Engineer: The target is a beta-xylosidase C-terminal concanavalin A-like domain-containing protein from Pseudomonadota.

Target sequence: MDCVDHKVLDAPFTYDIVYFSYDVNVYEHRDSTIELHLERDGLVKKLRFTGPQELKIEEGFPQATGGMFFEDVSSHGLDGLTVYVGDFEATTGSITFWARSVELL

Starting minibinder: MRVVERGGILSVYAVKEYDASLSEEEVENLAISFADEIMKELGIKGDYSLKYYPHHSSEKNDPDNIGTLPIKLAKKLN

The predicted pose of the binder on its target:
């Protein structure tokens, strides 16, 4: 079993979160979306995650992104989940969740 | 340290500080030693995968020359 970084964005921990939204579809949860906009050096990367699960937002969010990573979990047999948004410490200010897909907007 | 189990896969995420003057080989040995200590503490035996991400920023004028060493471990549980 290899640890695989998700290819959608290299080194997410080097970015700051400048926008977050969670659009909840209570009738079809797989259609819910999270958007994260990540900024580094004046450039913004906009990401949309579809079908998020197990969303956890720690006190102080979004101030601490220094441990953020995106892992490709498509080979883990998780019934359609392909990306894990994690944090190495998962402490104050972090966000973690699994999602069915992610796209760079 | 975070321990996550999903789909029969144990994942561990952790961070250790290190002396940024260490060589690449010394950092690799530190990452392995750190991972081994974690698995011993969890009581989990056998092979695991390890990935580590050494980082040191000279831009912040760190007088102690301290780096951060995030690691990921993964093991499929039977």
């Amino acid at each position: 079993m290899d640890c695989v970084d998700h290819k959608v964005l290299d080194a997410p921990f080097t970015y700051d979160i400048v926008y977050f939204s969670y659009d909840v579809n209570v009738y079809e949860h797989r259609d819910s979306t999270i958007e994260l906009h990540l900024e580094r050096d004046g450039l913004v990367k906009k990401l949309r995650f579809t079908g998020p699960q197990e969303l956890k937002i720690e006190e102080g969010f979004p101030q601490a992104t220094g441990g953020m990573f995106f892992e490709d979990v498509s080979s883990h047999g998780l019934d359609g989940l392909t990306v894990y948004v994690g944090d190495f410490e998962a402490t104050t200010g972090s966000i973690t969740f699994w999602a069915r897909s992610v796209e760079l907007l | 340290m975070r321990v996550v189990e999903r789909g029969g896969i144990l994942s561990v995420y952790a961070v250790k500080e290190y002396d940024a003057s260490l060589s690449e080989e010394e950092v690799e040995n530190l990452a392995i030693s750190f991972a081994d200590e974690i698995m011993k503490e969890l009581g989990i035996k056998g092979d695991y995968s390890l990935k580590y991400y050494p980082h040191h920023s000279s831009e912040k004028n760190d007088p102690d020359n301290i780096g951060t060493l995030p690691i990921k471990l993964a093991k499929k549980l039977n």

Analyst: All structures and outcomes here are computed predictions, with nothing measured in a lab.

Engineer: The first trial is Val4Ala, in the binder's first strand. What happens?

Analyst: It is expected to be a weaker binder than the start, which remains the current lead. Val4 rests against target Trp98, whereas alanine keeps no steady contact, probably because it is too short to reach the ring.

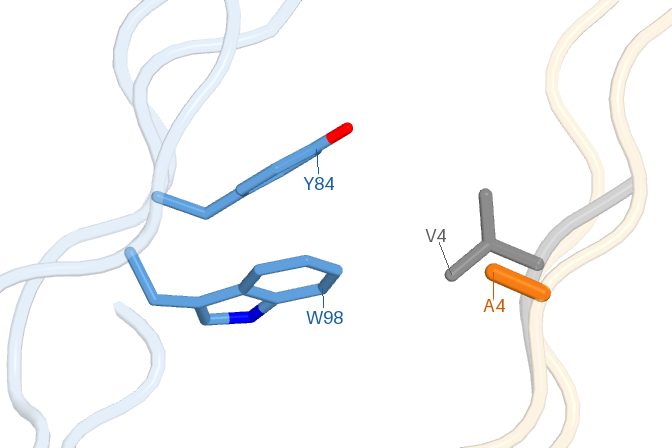
Val4Ala beside target Tyr84 and Trp98, with the old side chain gray, the new one orange and target residues blue. Dashes in these pictures mark polar contacts in a single prediction; only those that persist from model to model count as bonds in the text.

Engineer: What about Tyr13Arg/Ser49Thr, in the second and third strands?

Analyst: A much weaker binder is expected. Tyr13 lies against target Phe69, Tyr84 and Phe88 and hydrogen-bonds to Glu71, while binder Ser49 bonds to the target's Met1 backbone. The variant cannot be placed reliably. Arginine may suit that aromatic patch poorly, but neither substitution is isolated.

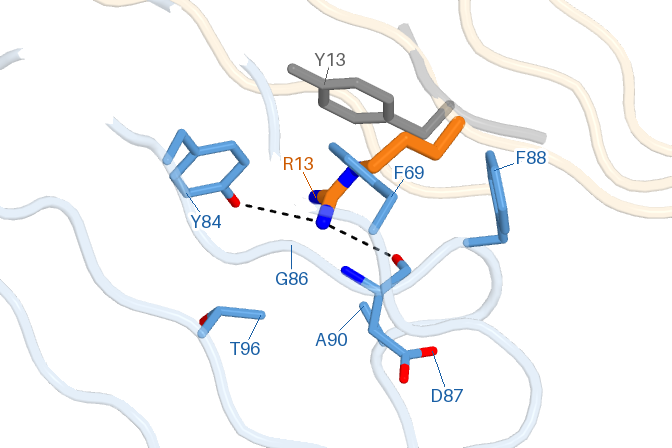
Tyr13Arg among target Phe69, Tyr84 and Phe88.

Engineer: And Tyr13Phe/Ala14Phe, both in the second strand?

Analyst: Predicted binding is about the same, so neither is kept. Phenylalanine at 13 preserves the aromatic contacts without the bond to target Glu71, suggesting the ring matters more than the hydroxyl. Position 14 only grazes the target either way.

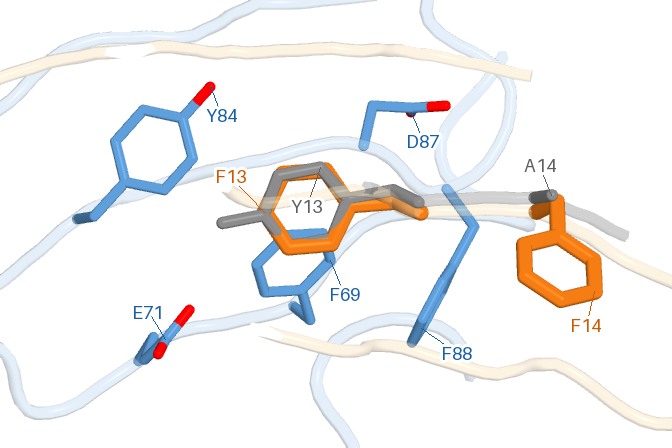
Tyr13Phe/Ala14Phe with target Phe69, Glu71, Tyr84 and Phe88.

Engineer: How does Val4Ile/Pro70Phe fare, in the first and fourth strands?

Analyst: This is expected to be a stronger binder, and it becomes the current lead. Ile4 reaches target Tyr84 as well as Trp98. Where proline met only target Phe88, Phe70 also covers target Phe13 and Gly67. Both plausibly bury more nonpolar surface, though the credit cannot be divided.

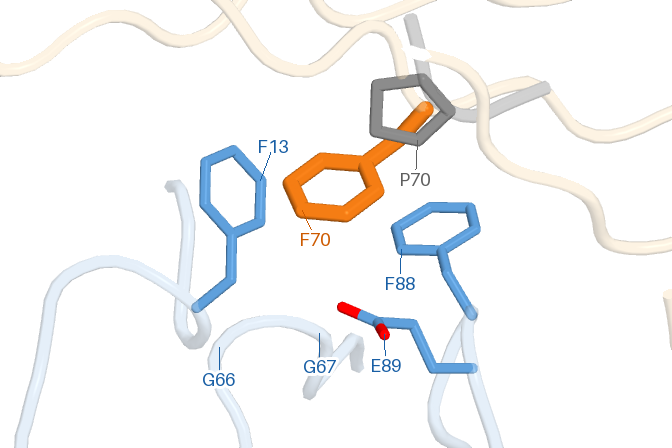
Pro70Phe near target Phe13, Gly67 and Phe88.

Engineer: Next is Ala74Arg, in the fourth strand.

Analyst: The prediction is a stronger binder, so Arg74 joins the current lead. Alanine hardly reaches target Met1 and Cys3. Arginine lies along them and His76, and forms a salt bridge with target Glu71. Its length and positive charge both seem useful.

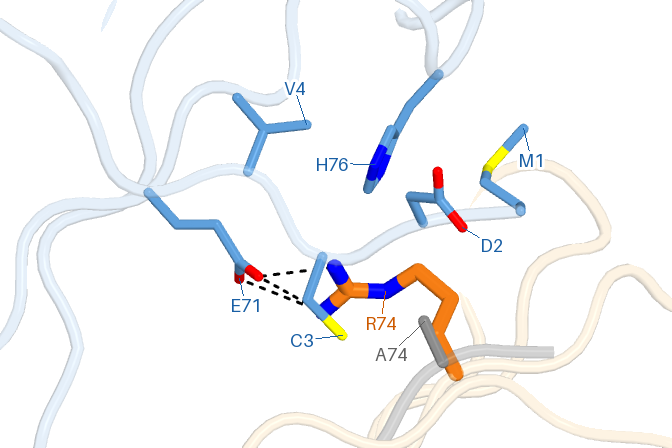
Ala74Arg with target Met1, Cys3, Glu71 and His76.

Engineer: What does Tyr13Leu/Phe70Trp do?

Analyst: It is expected to be a weaker binder than the current lead. Trp70 adds contact with target Gly66 and a hydrogen bond to Glu89, but Leu13 gives up target Tyr84 and Glu71. Binder Lys72 also loses its salt bridge to target Asp5. The losses apparently outweigh the gains, whichever substitution is responsible.

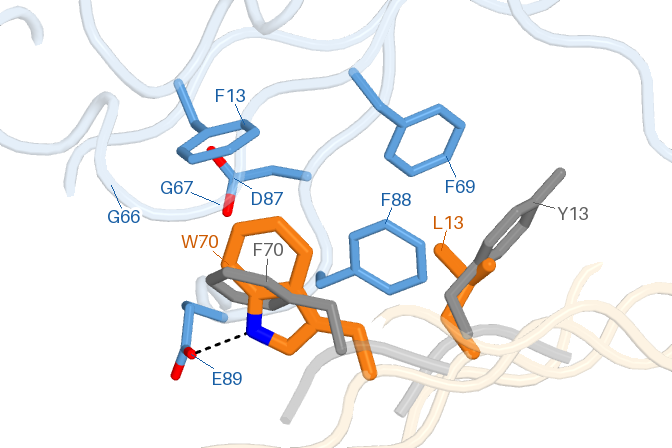
Tyr13Leu/Phe70Trp with target Phe13, Gly66, Phe69, Phe88 and Glu89.

Engineer: And Asp36Glu, in the first helix?

Analyst: Expected binding is essentially unchanged, and Asp36 stays. Neither side chain has a lasting contact with the target.

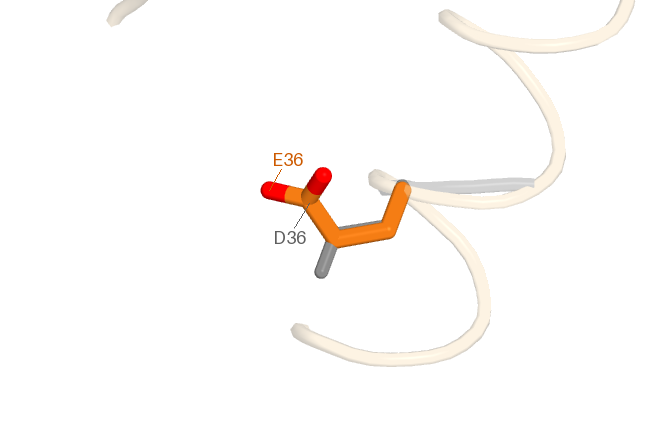
Asp36Glu, with no target residue near enough to draw.

Engineer: What comes of Val15Gln, in the second strand?

Analyst: A stronger binder is expected, and this becomes the current lead. Valine sits against target Phe88 and Glu89. Glutamine keeps the Phe88 contact and hydrogen-bonds to Glu89, probably a better match for an acidic neighbor. Binder Arg2 also gains hydrogen bonds to target Ser94 and the Glu89 backbone.

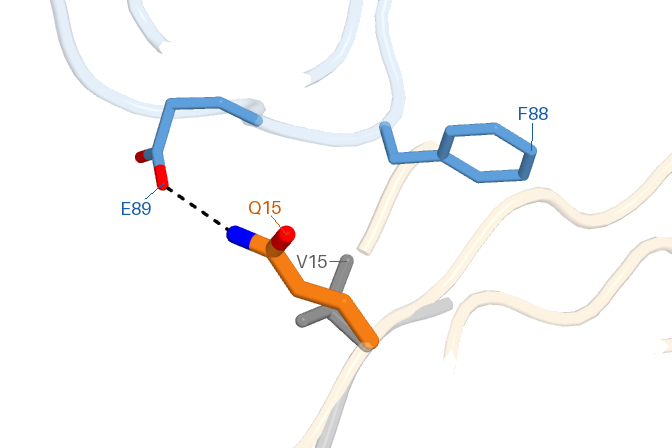
Val15Gln beside target Phe88 and Glu89.

Engineer: How about Arg6Trp/His55Met, in the first and third strands?

Analyst: That design is expected to be a much weaker binder. Trp6 keeps target Leu78 and Trp98 and adds Leu81, but drops the hydrogen bond to Gln53. Position 55 touches target Phe13 either way. Elsewhere, binder Arg2 loses its new bonds and Gln15 leaves target Phe88. These shifts may contribute, but they don't clearly explain so large a drop.

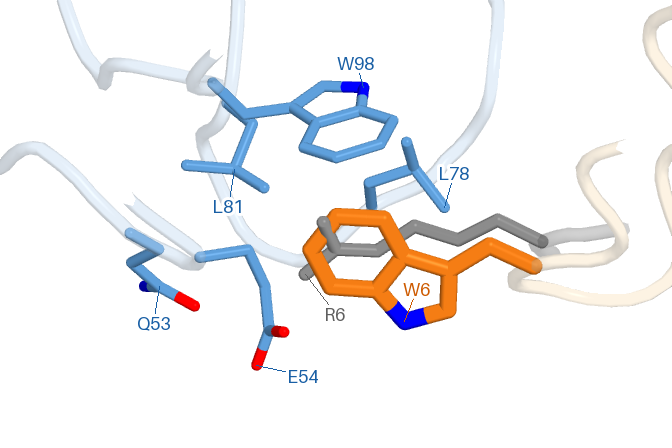
Arg6Trp with target Gln53, Leu78, Leu81 and Trp98.

Engineer: And Arg2Lys/Ala14Ile, in the first and second strands?

Analyst: The pair is predicted to make a weaker binder. Arg2 hydrogen-bonds to target Ser94 and the backbone of Asp87 and Glu89, while lysine only skims that region. Position 14 stays peripheral. Losing arginine's branched hydrogen-bonding group is the likelier cause, though it is not isolated.

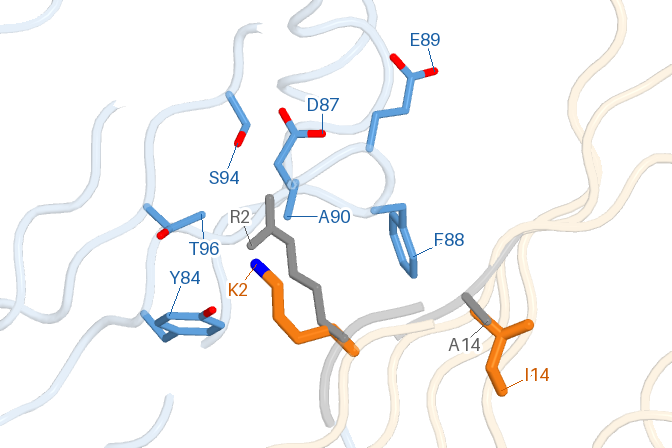
Arg2Lys/Ala14Ile near target Asp87, Phe88, Glu89 and Ser94.

Engineer: What happens with Lys51Gln, in the third strand?

Analyst: It is expected to be a weaker binder. Glutamine still touches target Cys3 but, being neutral, cannot replace lysine's salt bridge to Asp5. Nearby binder Tyr53 also loses packing against target Asp5 and Phe88. The charge appears to matter.

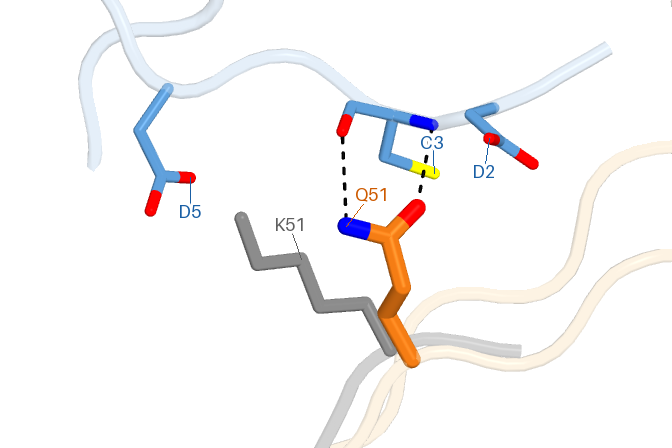
Lys51Gln beside target Asp2, Cys3 and Asp5.

Engineer: And Lys72His, in the fourth strand?

Analyst: Here the expectation is a far weaker binder. Lys72 runs past target Cys3, Phe69 and Phe88 and forms salt bridges with Asp5 and Glu71. The histidine variant has no dependable modelled arrangement. Presumably a shorter, mostly neutral ring cannot link those acids.

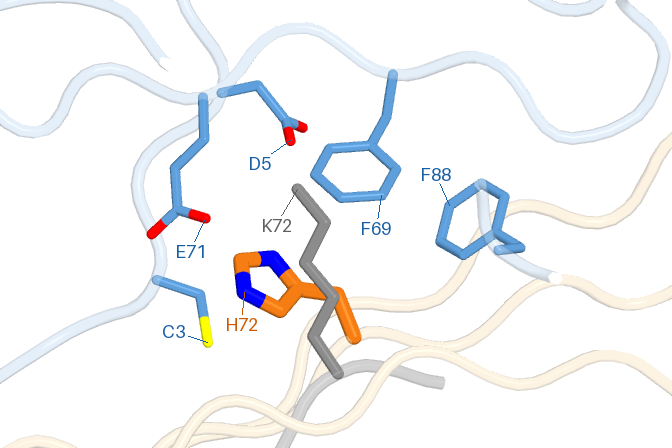
Lys72His among target Cys3, Asp5, Phe69, Glu71 and Phe88.

Engineer: How does Tyr13Thr compare?

Analyst: It is expected to be a much weaker binder. Threonine retains target Phe69 and Phe88 and bonds to the Phe88 backbone, but loses Tyr84 and Glu71. Binder Arg2's hydrogen bonds also disappear. Together with the earlier variants, this suggests position 13 needs an aromatic ring.

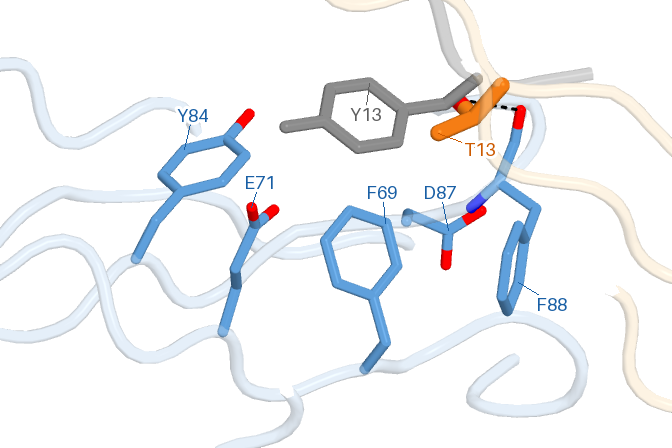
Tyr13Thr with target Phe69, Glu71, Tyr84 and Phe88.

Engineer: What about Gln15Phe?

Analyst: A weaker binder is predicted. Phenylalanine touches target Phe88 and Glu89, as valine did, but its ring cannot hydrogen-bond to the acid. Binder Arg2 also loses the bonds that arrived with glutamine, which supports a polar side chain at 15.

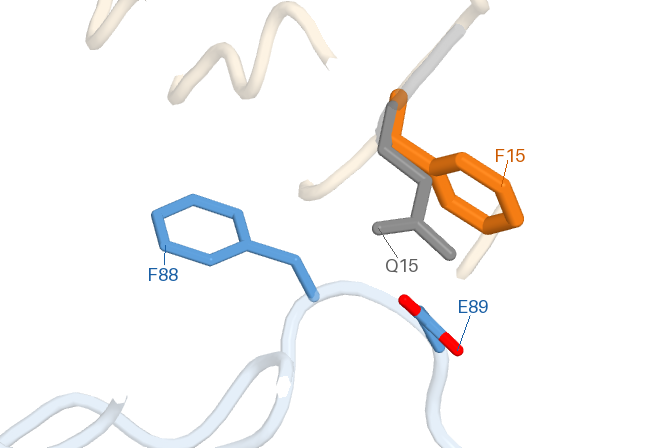
Gln15Phe beside target Phe88 and Glu89.

Engineer: Next is Tyr53Ala/Arg74Tyr, in the third and fourth strands.

Analyst: This is expected to be a far weaker binder. Ala53 loses tyrosine's hydrogen bond to target Asp5 and its packing against Asp5 and Phe88. Tyr74 keeps target Met1 and Cys3, but loses His76 and trades the Glu71 salt bridge for a hydrogen bond. Either substitution could be costly.

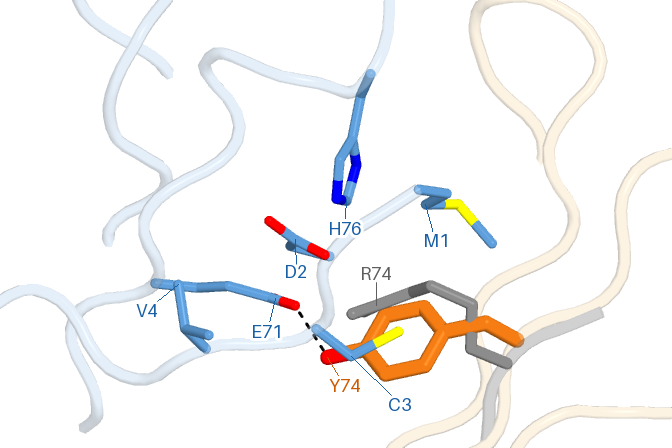
Arg74Tyr with target Met1, Cys3, Glu71 and His76.

Engineer: And Arg6Glu/Tyr53Ala?

Analyst: Again a much weaker binder is expected. Arg6 normally meets target Gln53, Leu78 and Trp98, but this variant's placement is too uncertain to give new contacts. Both trials containing Tyr53Ala fare badly, which implicates it without isolating it. Glutamate near target Glu54 might also be unfavorable.

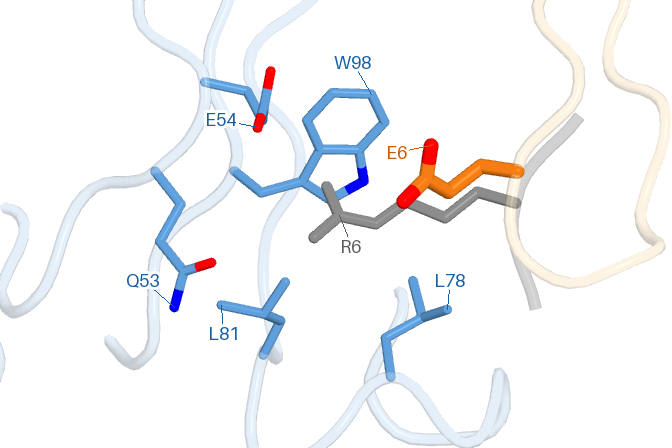
Arg6Glu near target Gln53, Glu54, Leu78 and Trp98.

Engineer: What does Arg6Gln do alone?

Analyst: It is expected to bind about equally well, and Arg6 stays. Glutamine keeps target Leu78 but loses Gln53 and Trp98, so those arginine contacts appear dispensable.

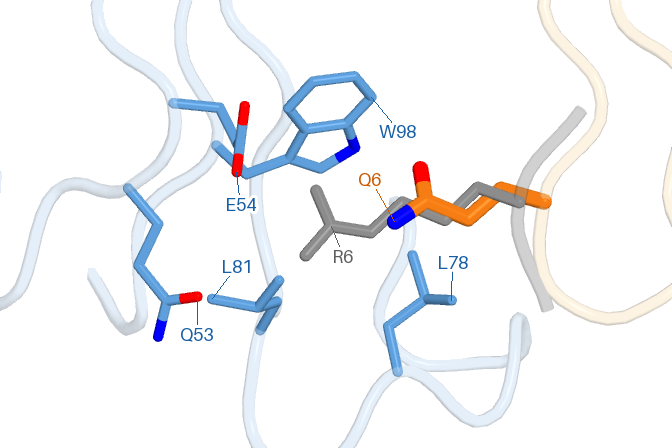
Arg6Gln near target Gln53, Leu78 and Trp98.

Engineer: And Lys51Phe?

Analyst: The prediction is a much weaker binder. The ring lies against target Asp2 and Cys3, but the Asp5 salt bridge is gone, and binder Tyr53 loses its hydrogen bond and packing there too. That wider disruption may explain why phenylalanine costs more than glutamine.

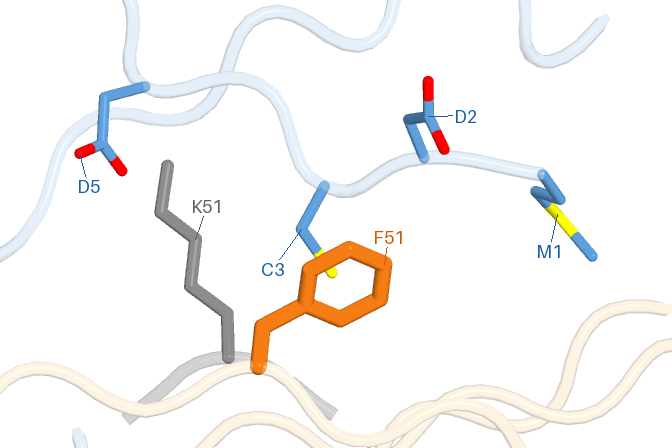
Lys51Phe beside target Asp2, Cys3 and Asp5.

Engineer: Which design is best overall?

Analyst: The one carrying Val4Ile/Val15Gln/Pro70Phe/Ala74Arg. It is expected to be a much stronger binder than the start, with a confidently predicted interface.

Final sequence: MRVIERGGILSVYAQKEYDASLSEEEVENLAISFADEIMKELGIKGDYSLKYYPHHSSEKNDPDNIGTLFIKLRKKLN

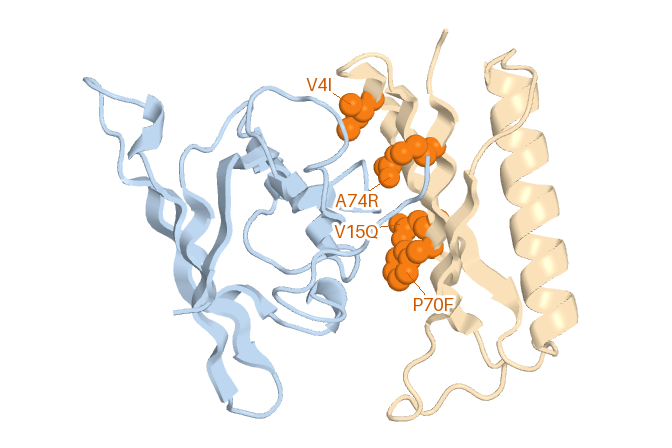
The final complex, with the target pale blue, the binder pale orange and side chains that differ from the start as orange spheres.

Engineer: What does this target want from a binder?

Analyst: The predictions favor strands that present both nonpolar bulk and positive charge. An aromatic ring at binder position 13 covers target Phe69, Tyr84 and Phe88. Binder Ile4 and Phe70, favored as a pair, extend that cover across target Trp98 and Phe13. Long, positive side chains, binder Lys51, Lys72 and Arg74, meet target Asp5 and Glu71, probably helped by binder Tyr53. Around the target's Glu89 loop, the favored partners are hydrogen-bond donors, binder Gln15 and probably Arg2.

The predictions disfavor shrinking binder position 4, removing the ring at 13, neutralizing 51 or 72, or making 15 nonpolar. Alanine at 53 is also suspect. Glutamine at 6 and glutamate at 36 are tolerated, with no predicted gain.